# Shaping an antibody against SycN

An aspartate sits among the leucines of a helix near the end of SycN, putting a negative charge in the middle of a greasy patch. The target is this type III secretion chaperone, from Oxalobacteraceae bacterium CAVE-383, and the binder is an antibody Fv.

Target sequence: MKDLQHFHSTVNEFLALVNLPAERFEGSQDHLNIDVEGRFTVRIGMDASGILAMQGDWTDGLLPAGLHDDWLMANQICPGALQPVIALDDSGNPTCWLRLPQDMDAPDELLEAFDLLLGRMDQLTPGE

Starting antibody: VH: EVQLVQSGAEVKKPGASVKVSCKASGYTSTAGLMHWVRQAPGQGLEWMGRIVLGSGNTNYAQKFQGRVTMTRDTSISTAYMELSRLRSDDTAVYYCARINSGYWGQGTLVTVSS VL: QSVLTQPPSVSEAPRQRVTISCSGSSSNVEGYGIHWYQQLPGKAPKLLIYYNNVRPAGVSDRFSGSKSGTSASLAISGLQSEDEADYYCAAYDFSLKGWVFGGGTKLTVL

Modelled complex:
């Protein structure tokens, strides 16, 4: 992303694609949280270098019994690619995040990345 | 174990319309994308368009603009693709797919013959 | 023709290595990245590689992907007869605002 103003406009176009109300961004606001059907919270944020990330959290926050090996196997590293990563946050709750490719200026590209993140989280959600 | 189950094969005459359904099972999100891709006999894969499942917003490949309509019914986890004014070169297997996640329906053969 | 260009066929002996190329443009291969699909006869496509070089769970490490500029490659090592299939590259094209597929490559294991 070029700057926060471009981030704000791009995220609002993305929100329109998913039928969510536009965000009234404050000038310094570098992130937004999105509720997905009460099941996930997805944070879309930009760092100081203009790199975007999406981070999903399970609303219930509990670690599923018997899934830890599957989480580690899902994290097999393939350098240089967009890869969803399953991890624990600072509070020990499960989270799934991805870092978007370099300069992402298109709302449709955010939509494709969002779809990838949601698919990964659904695959890892207990109660299959 | 996400599964996409499509409606059965159809035989149509030129000028008719066809509506193919795609029902998701094991899939818990009503957000995200459903794509439609077709494959004519002996040919490659051709992207037709996609629908945002949560909003119903669509984006169609230029070739199909004006002939294709994609819809969904989130209450039954089902997406639809309707192709109108069929002609013989629309004979193909039609797939629903989650391109980014790798889930594909089994395909629906649509045969258009006079 | 196809926005993404693949060789129509490749062949190689069992246990050898083969590569399948995919050539595109700055609006697709260089941008968002590329997926690779395997299609066995009579079956739906199966995702082998997403976003250039990431393997989904359950895909053998004999399959690998790479990208350089506007070109991408799928490599298959230790060829087996069950690898005989059609292989497609796919990318999001931000100029067309949609997905594009390569024309497909038929792999024959001799």
């Amino acid at each position: 992303m070029k700057d926060l103003q471009h981030f704000h406009s791009t995220v609002n176009e993305f929100l329109a694609l998913v039928n969510l109300p536009a965000e009234r961004f404050e000038g310094s606001q570098d992130h937004l949280n999105i509720d997905v059907e009460g099941r996930f919270t997805v944070r879309i944020g930009m760092d100081a270098s203009g790199i975007l990330a999406m981070q999903g959290d399970w609303t219930d926050g509990l670690l599923p019994a018997g899934l830890h090996d599957d989480w580690l196997m899902a994290n097999q590293i393939c350098p240089g690619a967009l890869q969803p990563v399953i991890a624990l946050d600072d509070s020990g709750n499960p989270t799934c995040w991805l870092r978007l490719p370099q300069d992402m200026d298109a709302p449709d590209e955010l939509l494709e990345a969002f779809d990838l993140l949601l698919g990964r989280m659904d695959q890892l959600t207990p109660g299959e | 174990e996400v599964q996409l189950v499509q409606s059965g094969a159809e035989v149509k005459k030129p000028g008719a319309s066809v509506k193919v359904s795609c029902k998701a099972s094991g899939y818990t999100s009503t957000a995200g994308l459903m794509h439609w891709v077709r494959q004519a006999p002996g040919q490659g894969l051709e992207w037709m368009g996609r629908i945002v499942l949560g909003s119903g917003n669509t984006n169609y490949a230029q070739k199909f603009q004006g002939r294709v309509t994609m819809t969904r019914d989130t209450s039954i986890s089902t997406a639809y693709m309707e192709l109108s004014r069929l002609r013989s070169d629309d004979t193909a297997v039609y797939y629903c797919a989650r391109i980014n996640s790798g889930y594909w329906g089994q395909g629906t053969l649509v045969t258009v013959s006079s | 023709q196809s926005v993404l260009t693949q060789p129509p066929s490749v062949s190689e002996a069992p246990r050898q290595r083969v590569t399948i190329s995919c050539s595109g443009s700055s609006s697709n291969v260089e941008g968002y990245g590329i997926h690779w699909y395997q299609q066995l006869p009579g079956k739906a496509p199966k995702l082998l590689i997403y976003y250039n070089n990431v393997r989904p769970a359950g895909v053998s490490d004999r399959f690998s992907g790479s990208k350089s500029g506007t070109s991408a490659s799928l490599a298959i090592s230790g060829l087996q007869s069950e690898d005989e299939a059609d292989y497609y590259c796919a990318a999001y094209d931000f100029s067309l605002k949609g997905w594009v597929f390569g024309g497909g490559t038929k792999l024959t294991v001799l």

Every structure and outcome here is computed, with effects inferred by comparing modelled interfaces rather than measured. Antibody residues carry HC (heavy chain) or LC (light chain) and are numbered sequentially along each chain. Residues without a chain label belong to the target.

That aspartate is Asp115. At the start, it forms a salt bridge with HC Arg98 and a hydrogen bond with the backbone of HC Leu33. Nearby, the heavy chain reaches Val18, Asn19 and Glu37, while light chain tyrosines meet Leu82, Glu112, Leu116 and Arg120. Each candidate is made from, and compared with, the parent sequence, meaning the best design so far.

## The CDR1 loops

Candidate 1 combines HC p.Thr28Ser, HC p.Leu33Pro, LC p.Tyr32Leu and LC p.Val54Tyr. Bottom line on these swaps: poorer predicted binding.

HC Leu33 in CDR-H1 rests against Leu111 and bonds to Asp115 through its backbone. Proline, which has no backbone NH to donate, still touches Asp115 but loses the bond and the Leu111 contact. In CDR-L1, LC Leu32 stays against Met104 and Glu112 but lacks the hydroxyl that bonds to the backbone of Glu109 and Ala113. HC Ser28 only grazes Glu37, as threonine does, and LC Tyr54 only brushes Ala74. The missing hydrogen bonds are plausible causes, though no swap is tested alone.

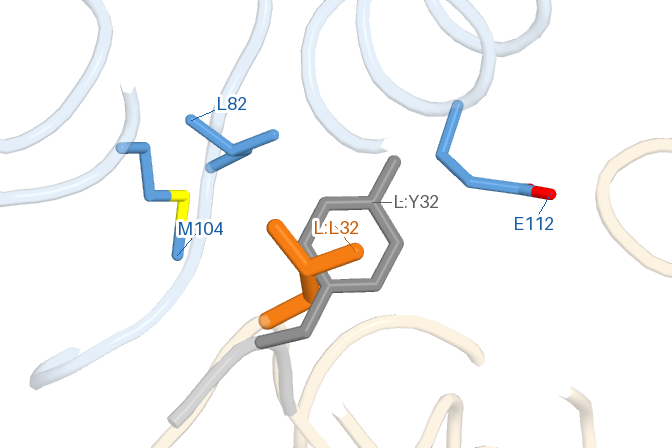
LC p.Tyr32Leu near target Leu82, Met104 and Glu112, with the old binder overlaid on the new pose; in the close-ups, old side chains are gray, new ones orange and target residues blue. Throughout, dashed lines are the polar contacts of just the one model drawn; some don't hold up in repeat predictions, and the text doesn't count them.

Candidate 2 makes one swap in CDR-L1, LC p.Gly31Phe. With it, the modelled complex seems more tightly bound.

The glycine has no consistent contact with the target. Phenylalanine lies against Gly80, and its backbone forms a hydrogen bond with that of Leu82. HC Asn100 also settles against Asp115, while LC Tyr32 gives up its Glu109 bond and its packing against Glu112. The gain probably comes from putting an idle position to work on a target loop. The swap is carried forward.

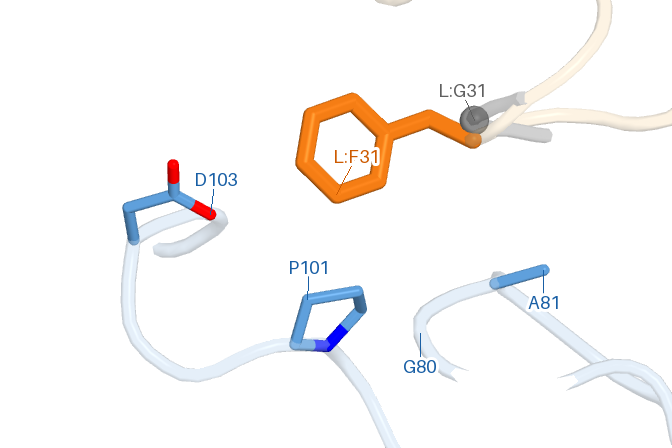
LC p.Gly31Phe near target Gly80, Ala81, Pro101 and Asp103, with the old binder overlaid on the new pose.

## CDR-H2 and the surroundings of Leu116

Candidate 3 is HC p.Gly54Asn, in CDR-H2. Judged against the parent sequence, its predicted hold on the target is firmer.

Glycine offers only a backbone hydrogen bond to Asn19. Asparagine keeps it, nestles against Asn19 and adds a bond to the backbone of Val18, which neighbouring HC Ser55 now touches too. Val18 lies at the end of a helix, where backbone groups often lack partners, so a small amide seems well suited. HC Asn54 joins the parent sequence.

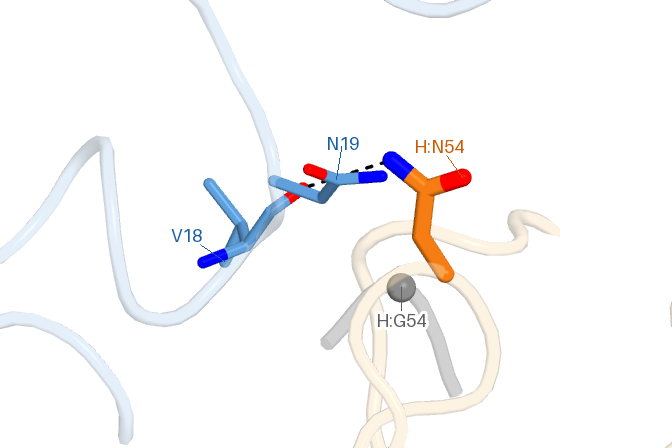
HC p.Gly54Asn beside target Val18 and Asn19.

Candidate 4 brings together HC p.Leu33Ile, LC p.Glu30Lys, LC p.Tyr51Asp and LC p.Pro56Lys. With these in place, the binder is predicted to fall far short of the parent sequence.

No reliable binding arrangement emerges, so only the old contacts can guide us. LC Tyr51 in CDR-L2 covers Ala81 through Pro84 along with Leu116, and bonds to the backbone of Leu82 and Gln83. Aspartate would put a short, charged group in that largely nonpolar space. Isoleucine could also disturb the fit of HC Leu33 at Leu111 and Asp115. LC Glu30 and LC Pro56 are marginal contacts, but the blame cannot be divided.

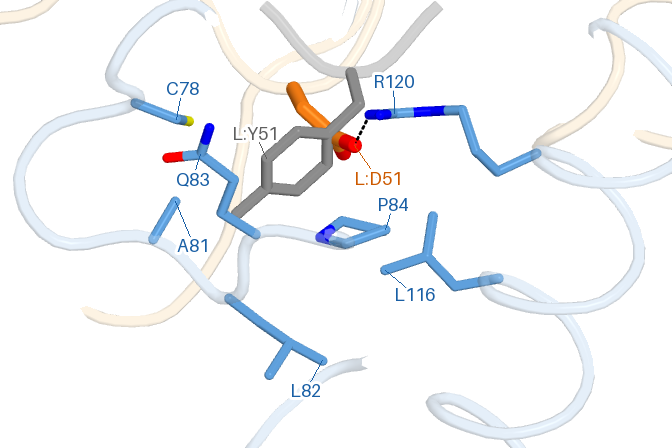
LC p.Tyr51Asp with target Cys78, Ala81 through Pro84, Leu116 and Arg120.

## The acidic helix and the Val18 edge

Candidate 5 is HC p.Gly32Lys, in CDR-H1. The short version: binding is expected to be much worse.

Glycine sits at the fringe of Asp115 and Leu118. Lysine forms a salt bridge with Asp115 and leans on Glu112, but the antibody now docks differently. The likely reading is that the original arrangement has no room for a long side chain here, and an attractive charge pair cannot repay the disruption.

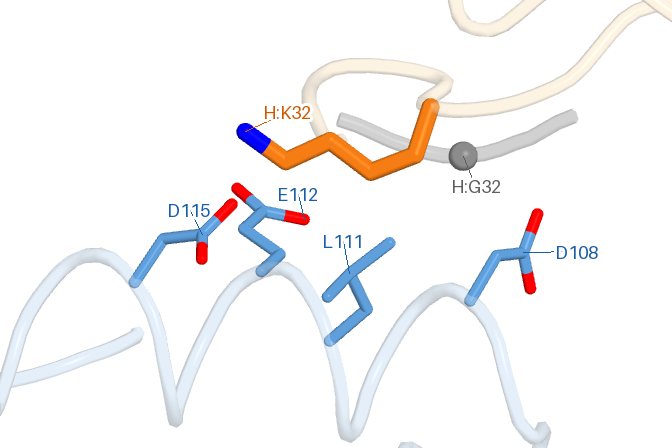
HC p.Gly32Lys near target Asp108, Leu111, Glu112 and Asp115, with the old binder overlaid on the new pose.

Candidate 6 carries HC p.Ser29Ile, HC p.Val52Leu, LC p.Tyr32Leu and LC p.Tyr92His. Bottom line on this set: far poorer predicted binding.

The new complex is too uncertain to read. In the parent sequence, LC Tyr32 touches Leu82, Glu112 and Leu116 and bonds to the Glu112 backbone, while LC Tyr92 in CDR-L3 also meets Glu112. Changing both may undermine that patch. HC Val52 fits against Val18 and Leu111, where leucine could crowd, and HC Ser29 makes only glancing contacts. LC Leu32 has now appeared in two losing combinations, which is suggestive without being proof.

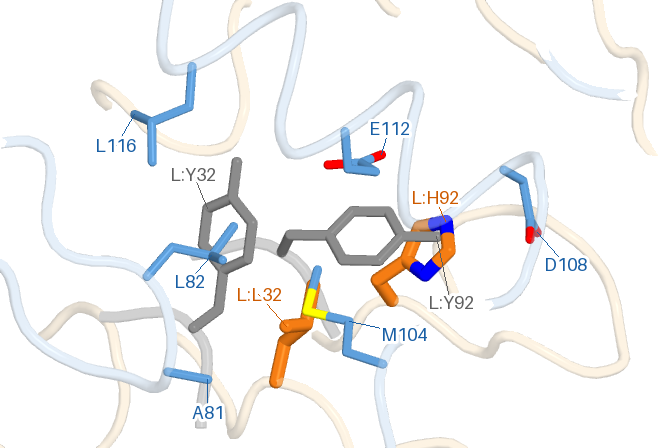
LC p.Tyr32Leu and LC p.Tyr92His near target Leu82, Met104, Asp108, Glu112 and Leu116.

Candidate 7 is HC p.Asn54Tyr. With this swap, the modelled complex seems much more loosely bound.

The asparagine's bonds to Val18 and Asn19 vanish, and tyrosine finds no lasting contact in exchange. The antibody shifts, separating HC Tyr27 from Arg39, HC Ala31 from Phe114 and LC Phe31 from Pro101. Since glycine is workable here and asparagine better, the position appears to favor a compact residue that can hydrogen bond at close range.

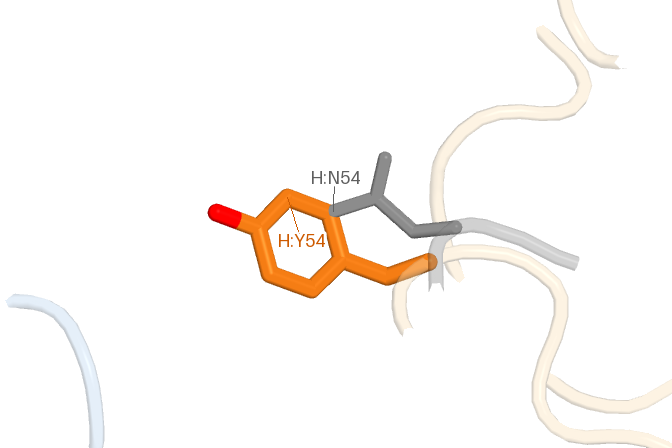
HC p.Asn54Tyr, with the old binder overlaid on the new pose and no target residue close enough to draw.

## Around Phe114 and Arg39

Candidate 8 combines HC p.Tyr27Glu, HC p.Ala31Val, HC p.Arg50Trp and LC p.Phe31Ile. Judged against the parent sequence, its predicted grip is firmer.

HC Ala31 touches just Phe114, whereas valine also reaches Val18 and Leu20, filling more of a hydrophobic cluster. HC Arg50 in CDR-H2 by now only skims Leu111; tryptophan lies against it and donates a hydrogen bond to Glu112, although HC Val52 loses touch with Leu111. HC Glu27 trades the tyrosine's Glu37 contacts for a salt bridge with Arg39, which HC Ser29 now bonds to as well.

LC Phe31, which in the parent sequence has come to rest on Pro101, Asp103 and Met104, gives way to an isoleucine that makes a backbone hydrogen bond with Ala81. Better hydrophobic filling is a reasonable explanation, but the credit belongs to the group. All four swaps are carried forward.

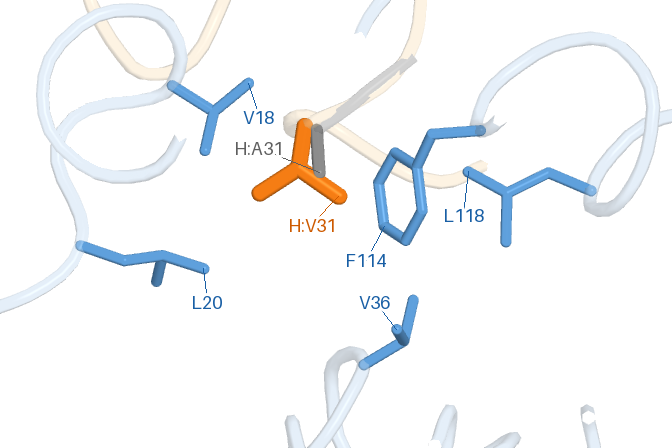
HC p.Ala31Val among target Val18, Leu20, Val36, Phe114 and Leu118.

Candidate 9 tries HC p.Ser29Ile, HC p.Val31Phe, HC p.Trp50Arg and LC p.Tyr92His. With these in place, the binder is predicted to underperform the parent sequence.

HC Phe31 keeps the valine's partners and extends to Val36 and Glu37, and HC Ile29 touches Arg39 and Asp122. Hydrogen bonds disappear, however: HC Ser29 to Arg39, HC Trp50 to Glu112, and those from HC Asn54 and HC Asn57 to the backbone of Asn19 and Leu17. The restored arginine hardly reaches Leu111, while LC His92 keeps the Glu112 contact. Extra bulk apparently fails to offset the losses.

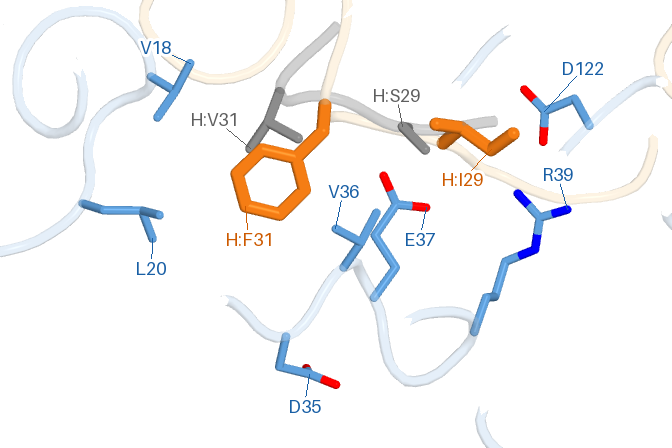
HC p.Val31Phe and HC p.Ser29Ile near target Val18, Leu20, Val36, Glu37, Arg39 and Asp122.

## The Leu82 loop and the helix beside it

Candidate 10 contains HC p.Gly32Leu, LC p.His35Gln, LC p.Tyr51Val and LC p.Val54Thr. The short version: binding is expected to be much worse.

The antibody has no dependable placement. Valine could neither span the surface that LC Tyr51 covers, from Gly80 to Pro84 and across to Leu116, nor replace its bonds to the loop's backbone. Leucine at HC position 32 adds bulk where lysine already fared badly. Either could be responsible, and the milder changes at LC His35, near Leu116, and LC Val54, against Ala74, may contribute.

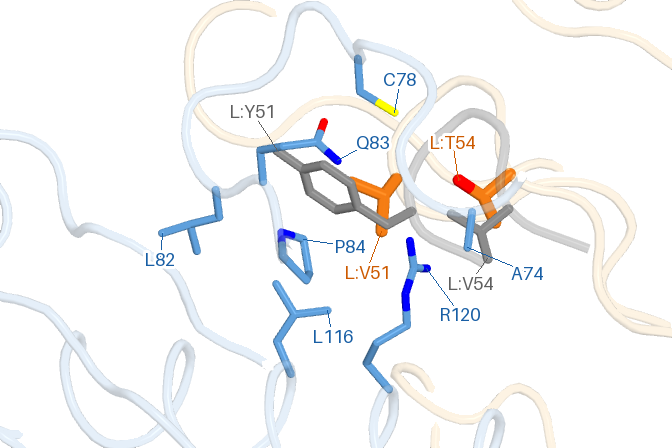
LC p.Tyr51Val and LC p.Val54Thr with target Ala74, Cys78, Leu82, Gln83, Pro84, Leu116 and Arg120.

Candidate 11 combines HC p.Leu33His, HC p.Ser101Asn, LC p.Glu30Thr and LC p.Arg55Pro. Bottom line on the combination: far poorer predicted binding.

Again the modelled complex is unreliable. Histidine would set a polar ring where HC Leu33 meets Leu111, and asparagine may not reproduce the hydrogen bond from HC Ser101 in CDR-H3 to Asp122. Both light chain positions are peripheral, though proline could reshape CDR-L2. Every replacement of HC Leu33 so far has lost ground, always alongside other swaps.

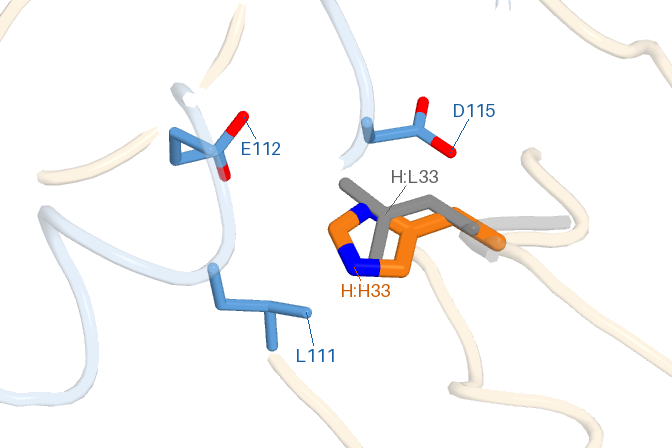
HC p.Leu33His near target Leu111, Glu112 and Asp115, with the variant overlaid on the earlier design's pose.

## Contacts at Arg39 and Gln123

Candidate 12 is HC p.Glu27Tyr, restoring the starting residue. With it, the modelled complex seems about as tightly bound.

The Arg39 salt bridge goes, as does the bond from HC Ser29, but tyrosine lies along Arg39 and Glu37 and hydrogen bonds to the latter. The two arrangements look interchangeable, suggesting that candidate 8 owes its gain mainly to its other swaps. The parent sequence keeps glutamate.

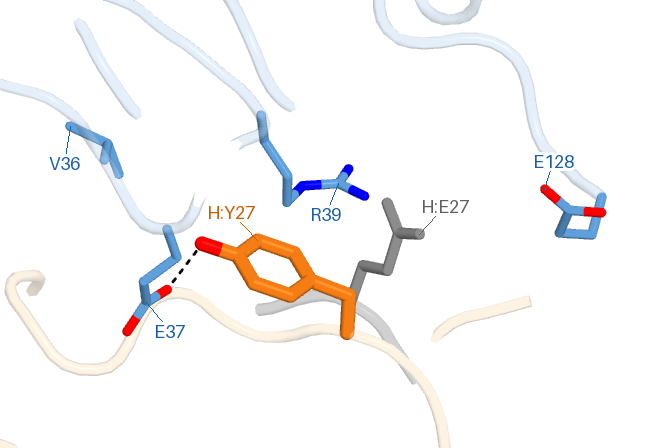
HC p.Glu27Tyr near target Val36, Glu37, Arg39 and Glu128.

Candidate 13 is LC p.Pro56Asp, in CDR-L2. Judged against the parent sequence, its predicted hold is neither firmer nor looser.

Proline just brushes Gln123, while aspartate forms a hydrogen bond with it. Meanwhile HC Asn100 loses its own bond to Gln123, and HC Arg98 loses the Asp115 salt bridge. Gain and losses may simply cancel, and the swap is not kept.

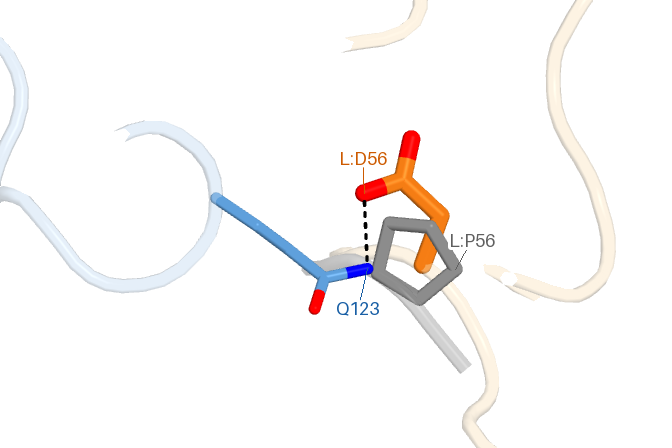
LC p.Pro56Asp beside target Gln123.

## Aromatic residues along the helix

Candidate 14 carries HC p.Val31Ala, HC p.Trp50Arg, LC p.Glu30Phe and LC p.Tyr32Phe. With these in place, the binder is predicted to trail the parent sequence badly.

No trustworthy docking results. The heavy chain swaps would give back the contacts with Val18, Leu20, Leu111 and Glu112 gained in candidate 8. Yet earlier designs dock with both old residues, so suspicion also falls on the light chain. LC Phe32 lacks the hydroxyl for bonding to the Glu112 backbone, and LC Phe30 brings a bulky ring to a position on the edge of the Pro79 to Ala81 stretch.

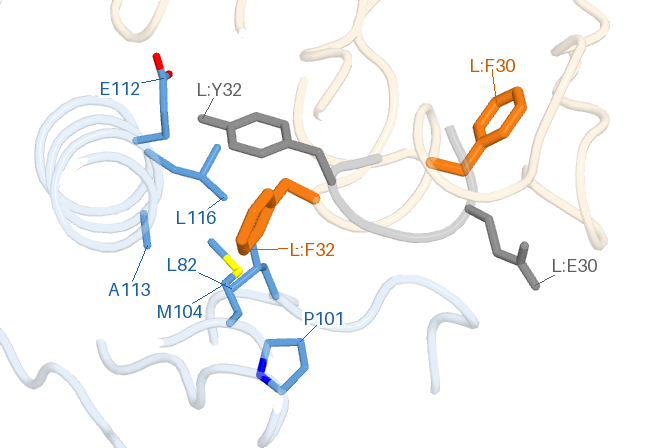
LC p.Tyr32Phe and LC p.Glu30Phe near target Leu82, Pro101, Met104, Glu112, Ala113 and Leu116, with the variant overlaid on the earlier design's pose.

Candidate 15 is LC p.Tyr50Thr, in the framework just before CDR-L2. The short version: binding is expected to be much worse.

Tyrosine stretches across Pro84, Leu116, Arg120 and Gln123 and bonds to the Leu116 backbone. Threonine retains only the Gln123 contact. The damage spreads, with LC Tyr32 losing its Glu112 bond and LC Tyr51 leaving Gly80. Both residues have a hydroxyl, so the ring's reach and surface are probably what matter.

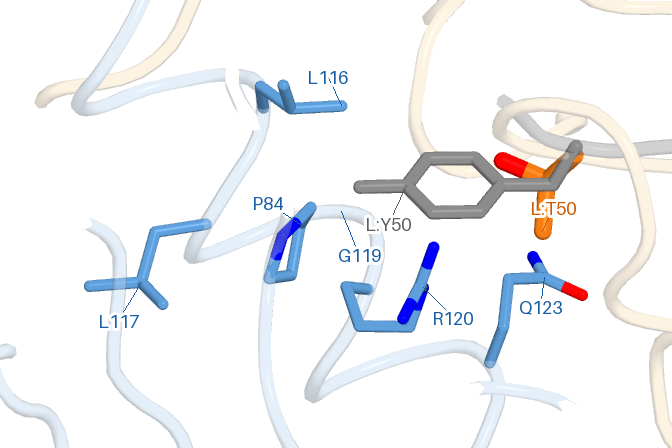
LC p.Tyr50Thr with target Pro84, Leu116, Leu117, Gly119, Arg120 and Gln123.

## What SycN asks of a binder

The best design overall is candidate 8, predicted to bind far better than the start, with a confidently modelled interface. Relative to the start, it carries HC p.Tyr27Glu, HC p.Ala31Val, HC p.Arg50Trp, HC p.Gly54Asn and LC p.Gly31Ile.

Final antibody: VH: EVQLVQSGAEVKKPGASVKVSCKASGETSTVGLMHWVRQAPGQGLEWMGWIVLNSGNTNYAQKFQGRVTMTRDTSISTAYMELSRLRSDDTAVYYCARINSGYWGQGTLVTVSS VL: QSVLTQPPSVSEAPRQRVTISCSGSSSNVEIYGIHWYQQLPGKAPKLLIYYNNVRPAGVSDRFSGSKSGTSASLAISGLQSEDEADYYCAAYDFSLKGWVFGGGTKLTVL

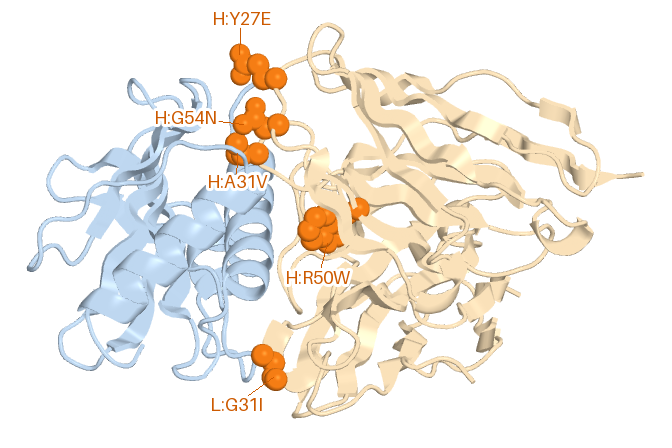
The whole final complex, with the target pale blue, the binder pale orange and side chains that differ from the start shown as orange spheres.

The predictions favor a binder that covers the helix's hydrophobic residues while hydrogen bonding to exposed backbone nearby. On the light chain, that means tyrosines around Leu116 and the Leu82 loop. The evidence is direct for LC Tyr50 and comes from combined swaps for LC Tyr32 and LC Tyr51. LC position 31 does better with phenylalanine than glycine, and isoleucine also serves.

On the heavy chain, the predictions favor a compact amide at HC Asn54, facing Val18 and Asn19. With less certainty, they favor HC Val31 in the Phe114 cluster, and HC Leu33 and HC Trp50 against Leu111. Asp115 is met by HC Arg98, HC Asn100 and the HC Leu33 backbone, while HC position 27 accepts glutamate or tyrosine beside Arg39.

The changes to avoid are bulk at HC Gly32, a large ring at HC position 54 and trimming the light chain tyrosines. A new salt bridge or hydrogen bond is no guarantee of better predicted binding here if it displaces contacts already in place.